The target was the regulatory protein SoxS from Rhodobacterales.

Target sequence: MVKLRSLVLGIALATGFMTAPARAELHLVMFEQDGCHYCIKWDNEIGPIYSKTAEGRTAPLKKVNLRKDWKSEITLTKGRPAFTPTFVLIRDGVEQARLEGYPGEDFFWGLIAKMIEKEPEWQAQLAENDSQSGG

Starting minibinder sequence: MYHMAKNMIGKVYDLIKEKKPSLSYVKKFIDLVKEFNSVVENVDDPEEADLKFMEVYWKLRVLAQLINM

A model of the two together, with the target as the first chain:
Amino acid sequence: MVKLRSLVLGIALATGFMTAPARAELHLVMFEQDGCHYCIKWDNEIGPIYSKTAEGRTAPLKKVNLRKDWKSEITLTKGRPAFTPTFVLIRDGVEQARLEGYPGEDFFWGLIAKMIEKEPEWQAQLAENDSQSGG
Amino acid sequence: MYHMAKNMIGKVYDLIKEKKPSLSYVKKFIDLVKEFNSVVENVDDPEEADLKFMEVYWKLRVLAQLINM
């Protein structure tokens, strides 16, 4: 008695899935408007250095004019900003945390750093930096 | 902005009593109360005072957020 069973139903389709690592798009969105005194103060004090920090690499800045059409790409869970500037940490278009106003350098960094450090992108950035530090 | 900043002082005081944060946050709160009182005592121009109360208000809100983390 011979049982020929060549029915291979375990098809492991390993075809064509380029599962690029899904990096969540984490951004710090700065809501601003024309003539905003404290937006200018931020631009002078933080603006030149933000992108050069670990925080700025983890959550790159995007500027949005509060008086123009921004709502199609951003979901604000705490409503329209009452002040400019307002900084909103956005992951994949959705608000994670916010800082209303510009409270000066020390308070800005104190909160922004902690907001970003809570996000998984921060840990991924640290792991990347460690693996590259050998080079 | 005087009333918003004054009200926020009360809220942060209550939050400190509830959360009992580190002494560094308590010191920051005391310094902000001193800053508020300095604006009341030393800034005569109403528009200038309003801007300064707004800054104090923003700092107090950041401190509250830090304490709640």

All structures and binding effects described here were predicted by computation, and none was measured.

## Variant 1: Y25R

The swap Y25R, in helix 2, gave a far poorer predicted binder than the starting design, which served as the template. Y25 had only grazed target K114, and the variant could not be placed reliably on SoxS. Arginine may have repelled that lysine, but so marginal a contact hardly explains the size of the loss.

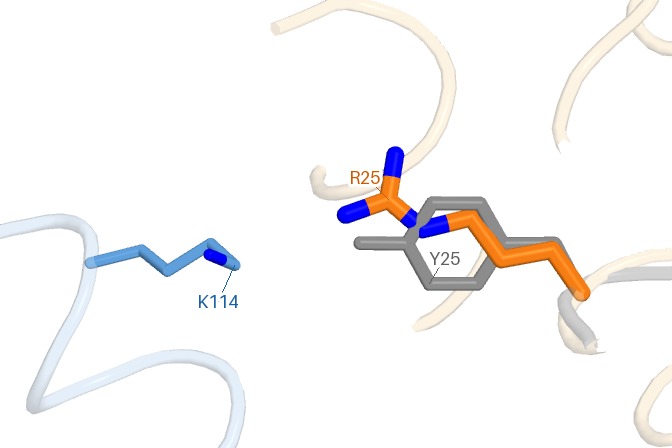
Y25R laid onto the template's pose near target K114, with the old side chain gray, the new one orange and the target blue. Only one of the repeated predictions is pictured each time, with dashes for its possible hydrogen bonds; a bond that most other predictions lack is treated as absent in the text.

## Variant 2: K59Q

In helix 3, K59Q caused a large predicted loss. K59 had rested against target P103 and F107, and no dependable binding mode emerged with glutamine. Lysine's long hydrocarbon stem probably suited these nonpolar rings better than a shorter side chain ending in an amide.

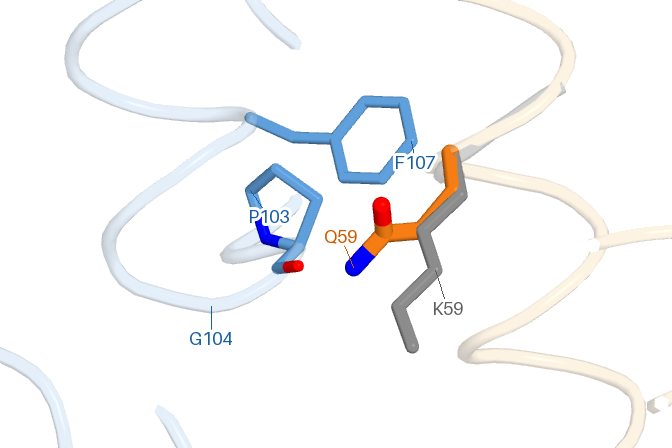
K59Q overlaid on the template's pose beside target P103, G104 and F107.

## Variant 3: L51V, W58N, V62W

Combining L51V, W58N and V62W in helix 3 produced a much poorer predicted binder. L51 had merely brushed target Y38, whereas W58 had lain against target Y38, F83, G101 and Y102, and V62 against L99, P103, F107 and L111. The new complex was uncertain. Losing a broad ring at 58 or crowding position 62 could each have been responsible.

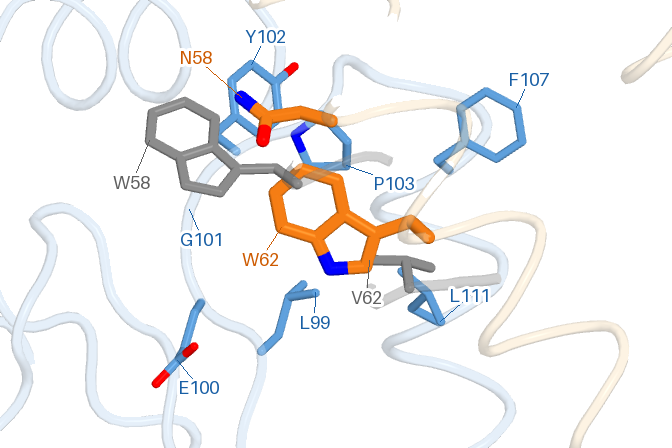
V62W and W58N with target L99 through P103, F107 and L111.

## Variant 4: Y25E, L32Y, R61L

A large predicted loss followed Y25E and L32Y in helix 2 with R61L in helix 3. In the template, Y25 skimmed target K114, L32 met target F107, and R61 formed a salt bridge with target E100. Leucine could not supply that charge pairing, although without a trustworthy complex the swaps' effects remained unresolved.

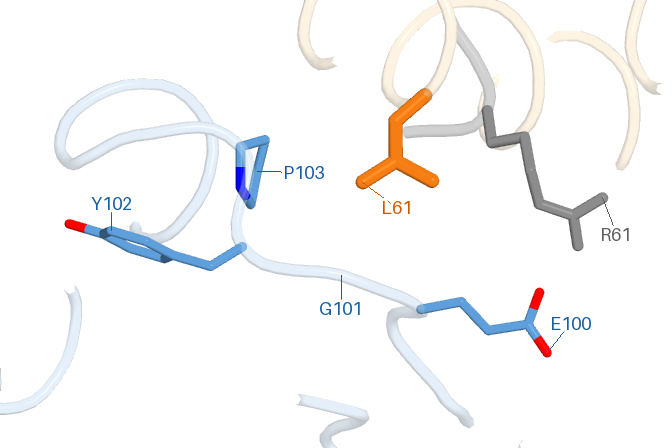
R61L near target E100, G101, Y102 and P103.

## Variant 5: L32V, W58H, K59M, L66Q

With L32V in helix 2 and W58H, K59M and L66Q in helix 3, the design was a far poorer predicted binder. All four original residues had touched SoxS, including L66 at target L111 and K114, and no clear arrangement replaced theirs. Smaller or more polar side chains at 32, 58 and 66 plausibly covered less nonpolar surface.

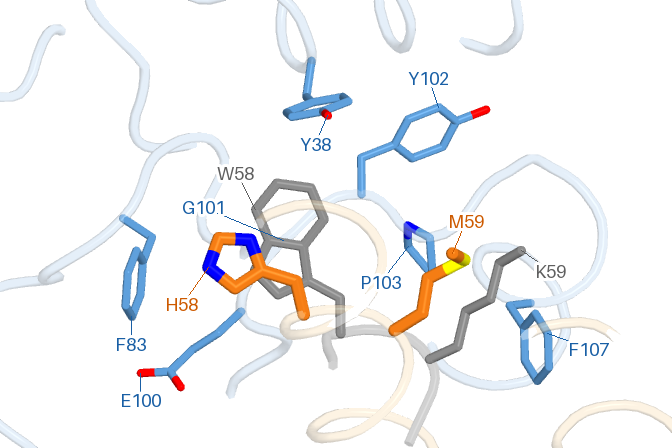
W58H and K59M among target residues including Y38, F83, P103 and F107.

## Variant 6: L66F

On its own, L66F near the end of helix 3 led to a large predicted loss. Leucine had fitted against target L111 and K114, while phenylalanine left the binder's position in doubt. Since both are hydrophobic, the rigid ring may have been too bulky or poorly shaped for the site.

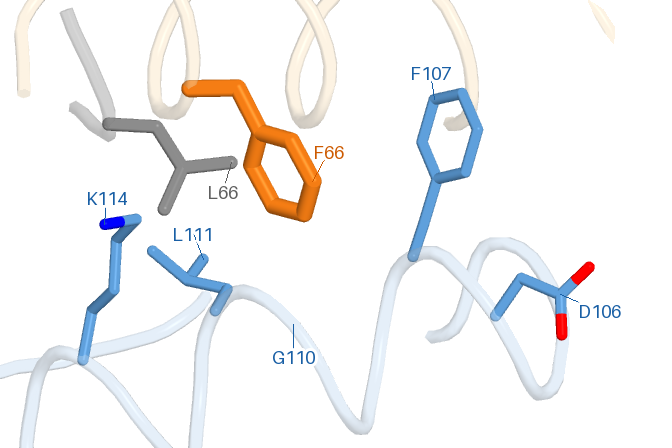
L66F beside target F107, G110, L111 and K114.

## Variant 7: S24H

The helix 2 swap S24H yielded a better predicted binder, which became the template. Neither serine nor histidine touched SoxS consistently, so the contacts did not explain the gain.

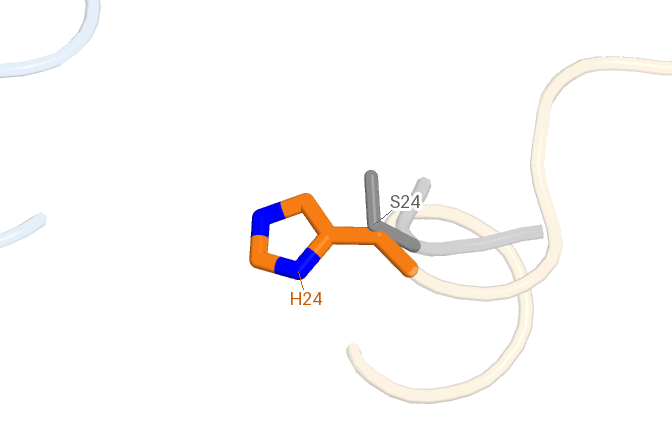
S24H, with no target residue near enough to draw.

## Variant 8: S38D, M54Q, E55K, M69D

Together, S38D in helix 2, M54Q and E55K in helix 3, and the terminal M69D brought a large predicted loss. S38 had made no lasting contact, but M54 had met target Y38 and F83, E55 had hydrogen-bonded to that tyrosine, and M69 had lain along target L111, K114 and K118. The variant lacked a credible placement, perhaps owing to charge reversal at 55 or lost nonpolar contact at 69.

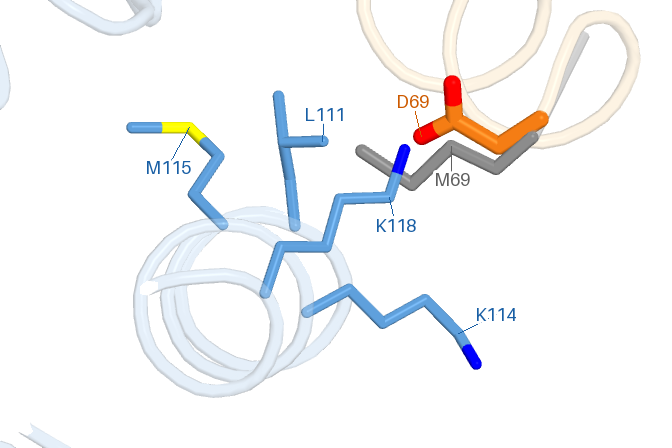
M69D superimposed on the template's pose, with target L111, K114, M115 and K118.

## Variant 9: L51A, E55L, V62L, L66S

The helix 3 swaps L51A, E55L, V62L and L66S made a much poorer predicted binder. Its contacts could not be established. Leucine at 55 lacked a side-chain acceptor for target Y38, and serine at 66 offered little surface to target L111. Either might have mattered, as might the enlargement of the closely surrounded V62 or the trimming of L51.

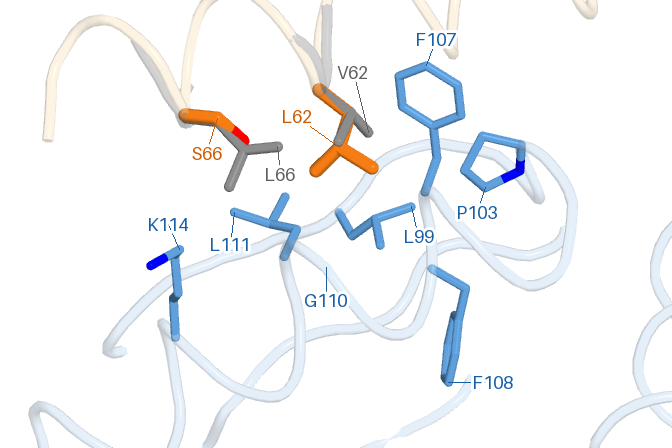
V62L and L66S laid onto the template's pose near target L99, P103, F107, L111 and K114.

## Variant 10: E55D

The single swap E55D in helix 3 resulted in a large predicted loss. E55 had both leaned on target Y38 and hydrogen-bonded to it, and the aspartate complex was poorly defined. Aspartate retains the charge but is one methylene shorter, suggesting that reach mattered here.

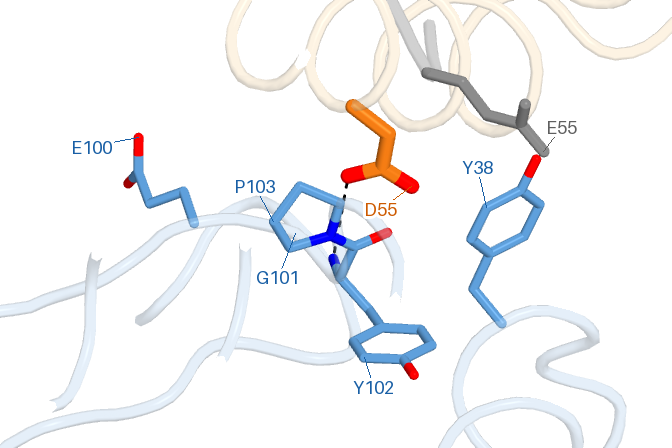
E55D with target Y38 and E100 through P103.

## Variant 11: M1G, K28R, R61M, M69I

A far poorer predicted binder came from M1G and M69I at the termini, K28R in helix 2 and R61M in helix 3. The template's M1 had touched target F83, K28 target F107, and M69 target L111, K114 and K118. No reliable complex was found. Removal of the salt bridge from 61 to target E100 was again a possible cause, though not an isolated one.

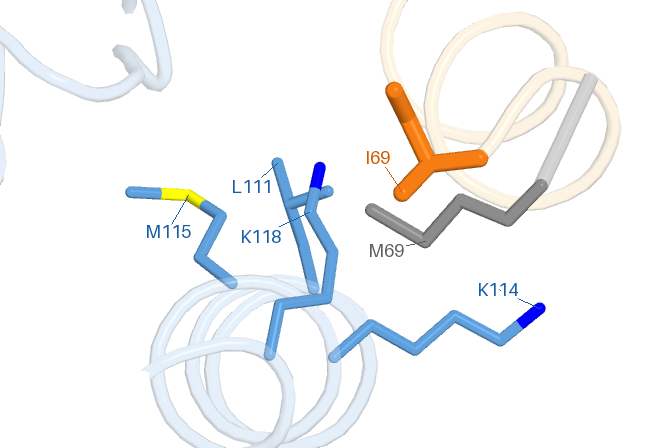
M69I beside target L111, K114, M115 and K118.

## Variant 12: M8Y, L32I, M54Q, R61K

Combining M8Y in helix 1, L32I in helix 2, and M54Q and R61K in helix 3 produced a predicted gain, and all four entered the template. I32 still met target F107, K61 preserved the salt bridge to target E100, and Q54 kept target F83 while losing Y38. Position 8 stayed off the interface. Elsewhere, binder L51 and L63 gained contacts with target H37 and F107, respectively. This added packing may have helped, but no single swap could be credited.

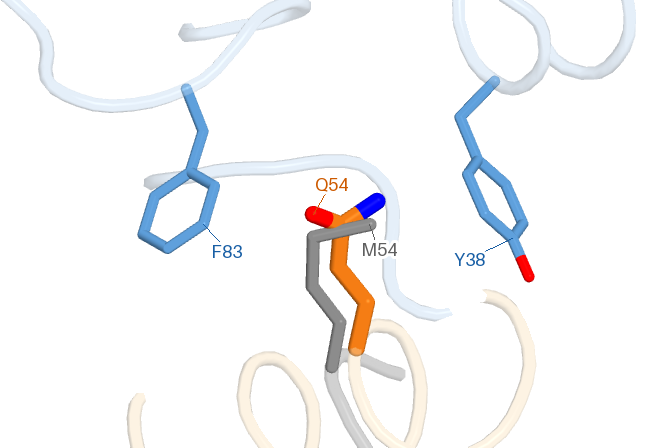
M54Q near target Y38 and F83.

## Variant 13: K20Q

The loop swap K20Q left predicted binding essentially unchanged and was not retained. Neither side chain engaged SoxS persistently, consistent with a position of little importance to the interface.

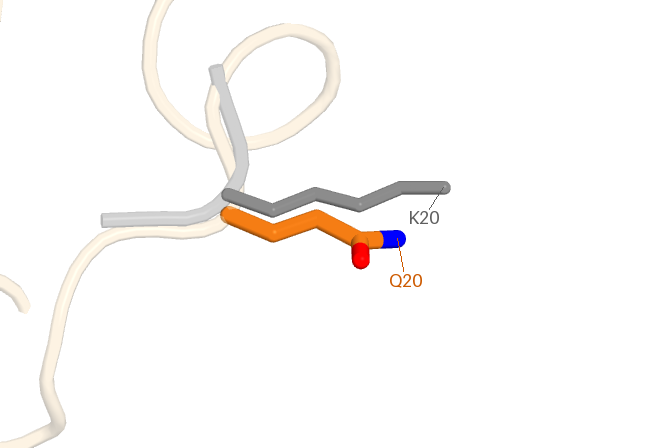
K20Q, with no target residue in drawing range.

## Variant 14: L63W

In helix 3, L63W gave a far poorer predicted binder. L63 had rested on target F107, and the variant had no well-defined position on SoxS. The much larger tryptophan may have crowded that ring or disturbed the binder's own helix packing.

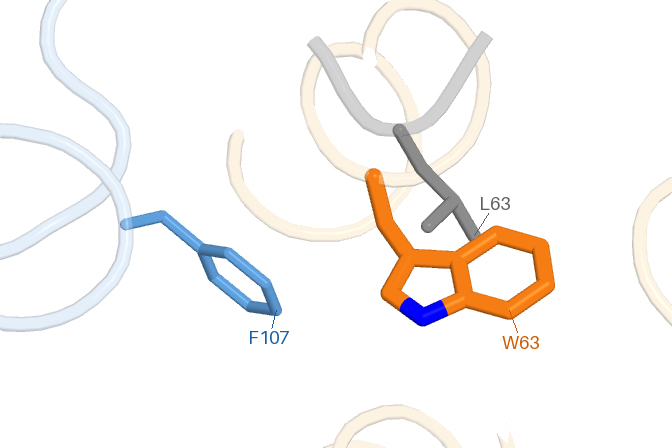
L63W next to target F107.

## Variant 15: K34E, N37D, D50E

A predicted gain followed K34E and N37D in helix 2 with D50E in helix 3, making this variant the template. None of these positions held a stable target contact before or after, and binder M1 lost its contact with target F83. The binder became more negative, which might have helped electrostatically, but the contacts offered no explanation.

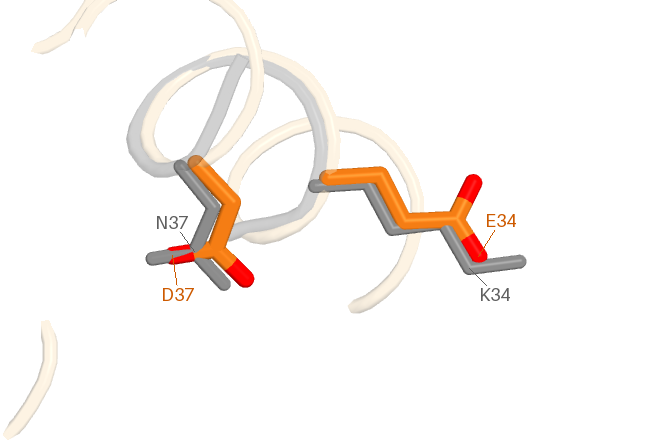
K34E and N37D, with no target residue close enough to show.

## Variant 16: V62A

With V62A in helix 3, the design was a poorer predicted binder, and valine was kept. Alanine still reached target P103 and F107 but no longer L99 or L111, suggesting an underfilled hydrophobic site. Binder E55 also lost contact with target P103, while binder L66 gained one with target F107.

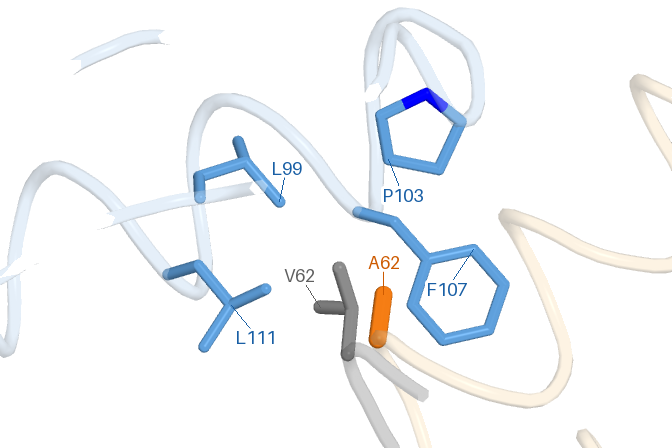
V62A among target L99, P103, F107 and L111.

## Variant 17: K61R

The reversion K61R in helix 3 was neutral for predicted binding, so the template kept lysine. Both residues formed the salt bridge to target E100, implying that either positive side chain sufficed. Binder E55 gained a salt bridge to target K41, and binder W58 lost contact with target E100, without evident net effect.

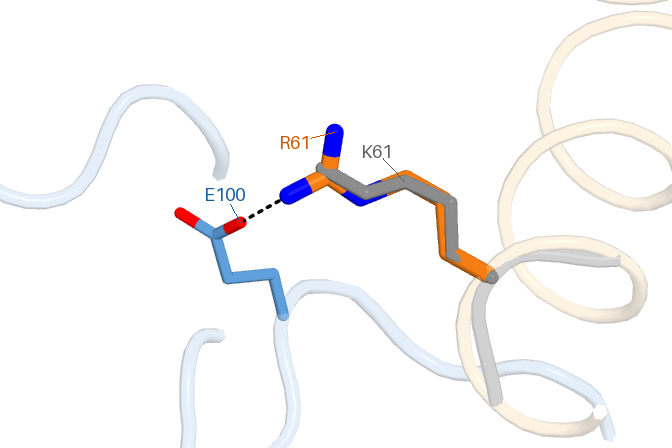
K61R beside target E100.

## The resulting design

Variant 15 was the best overall and a far better predicted binder than the start. It carried M8Y, S24H, L32I, K34E, N37D, D50E, M54Q and R61K.

Final sequence: MYHMAKNYIGKVYDLIKEKKPSLHYVKKFIDIVEEFDSVVENVDDPEEAELKFQEVYWKLKVLAQLINM

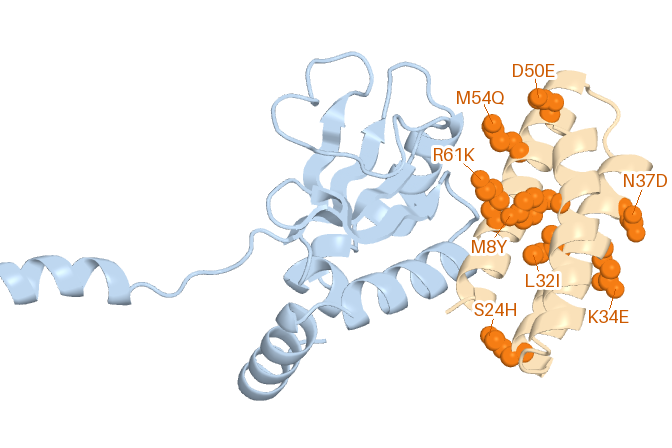
The final complex, with SoxS pale blue, the binder pale orange and side chains that differ from the start as orange spheres.

Helix 3 carried most of the modelled interface. W58 spread across target Y38, F83 and E100 through P103, flanked by binder L51 and Y57, while Q65 hydrogen-bonded to the backbone of target R98. Binder K28 and I32 added cover on target F107, and M69 lay along target L111, K114 and K118. None of these binder positions was tested alone.

The predictions favored keeping that framework, including the broad aromatic at 58. Single swaps supported glutamate at 55 to reach target Y38, lysine at 59 across target P103 and F107, either lysine or arginine at 61 opposite target E100, and medium-sized aliphatic residues at 62, 63 and 66. They argued against shortening 55, 59 or 62, placing bulky aromatics at 63 or 66, and introducing arginine at 25. Overall, the predictions favored preserving the central contacts while varying positions at the edge of the interface or outside it.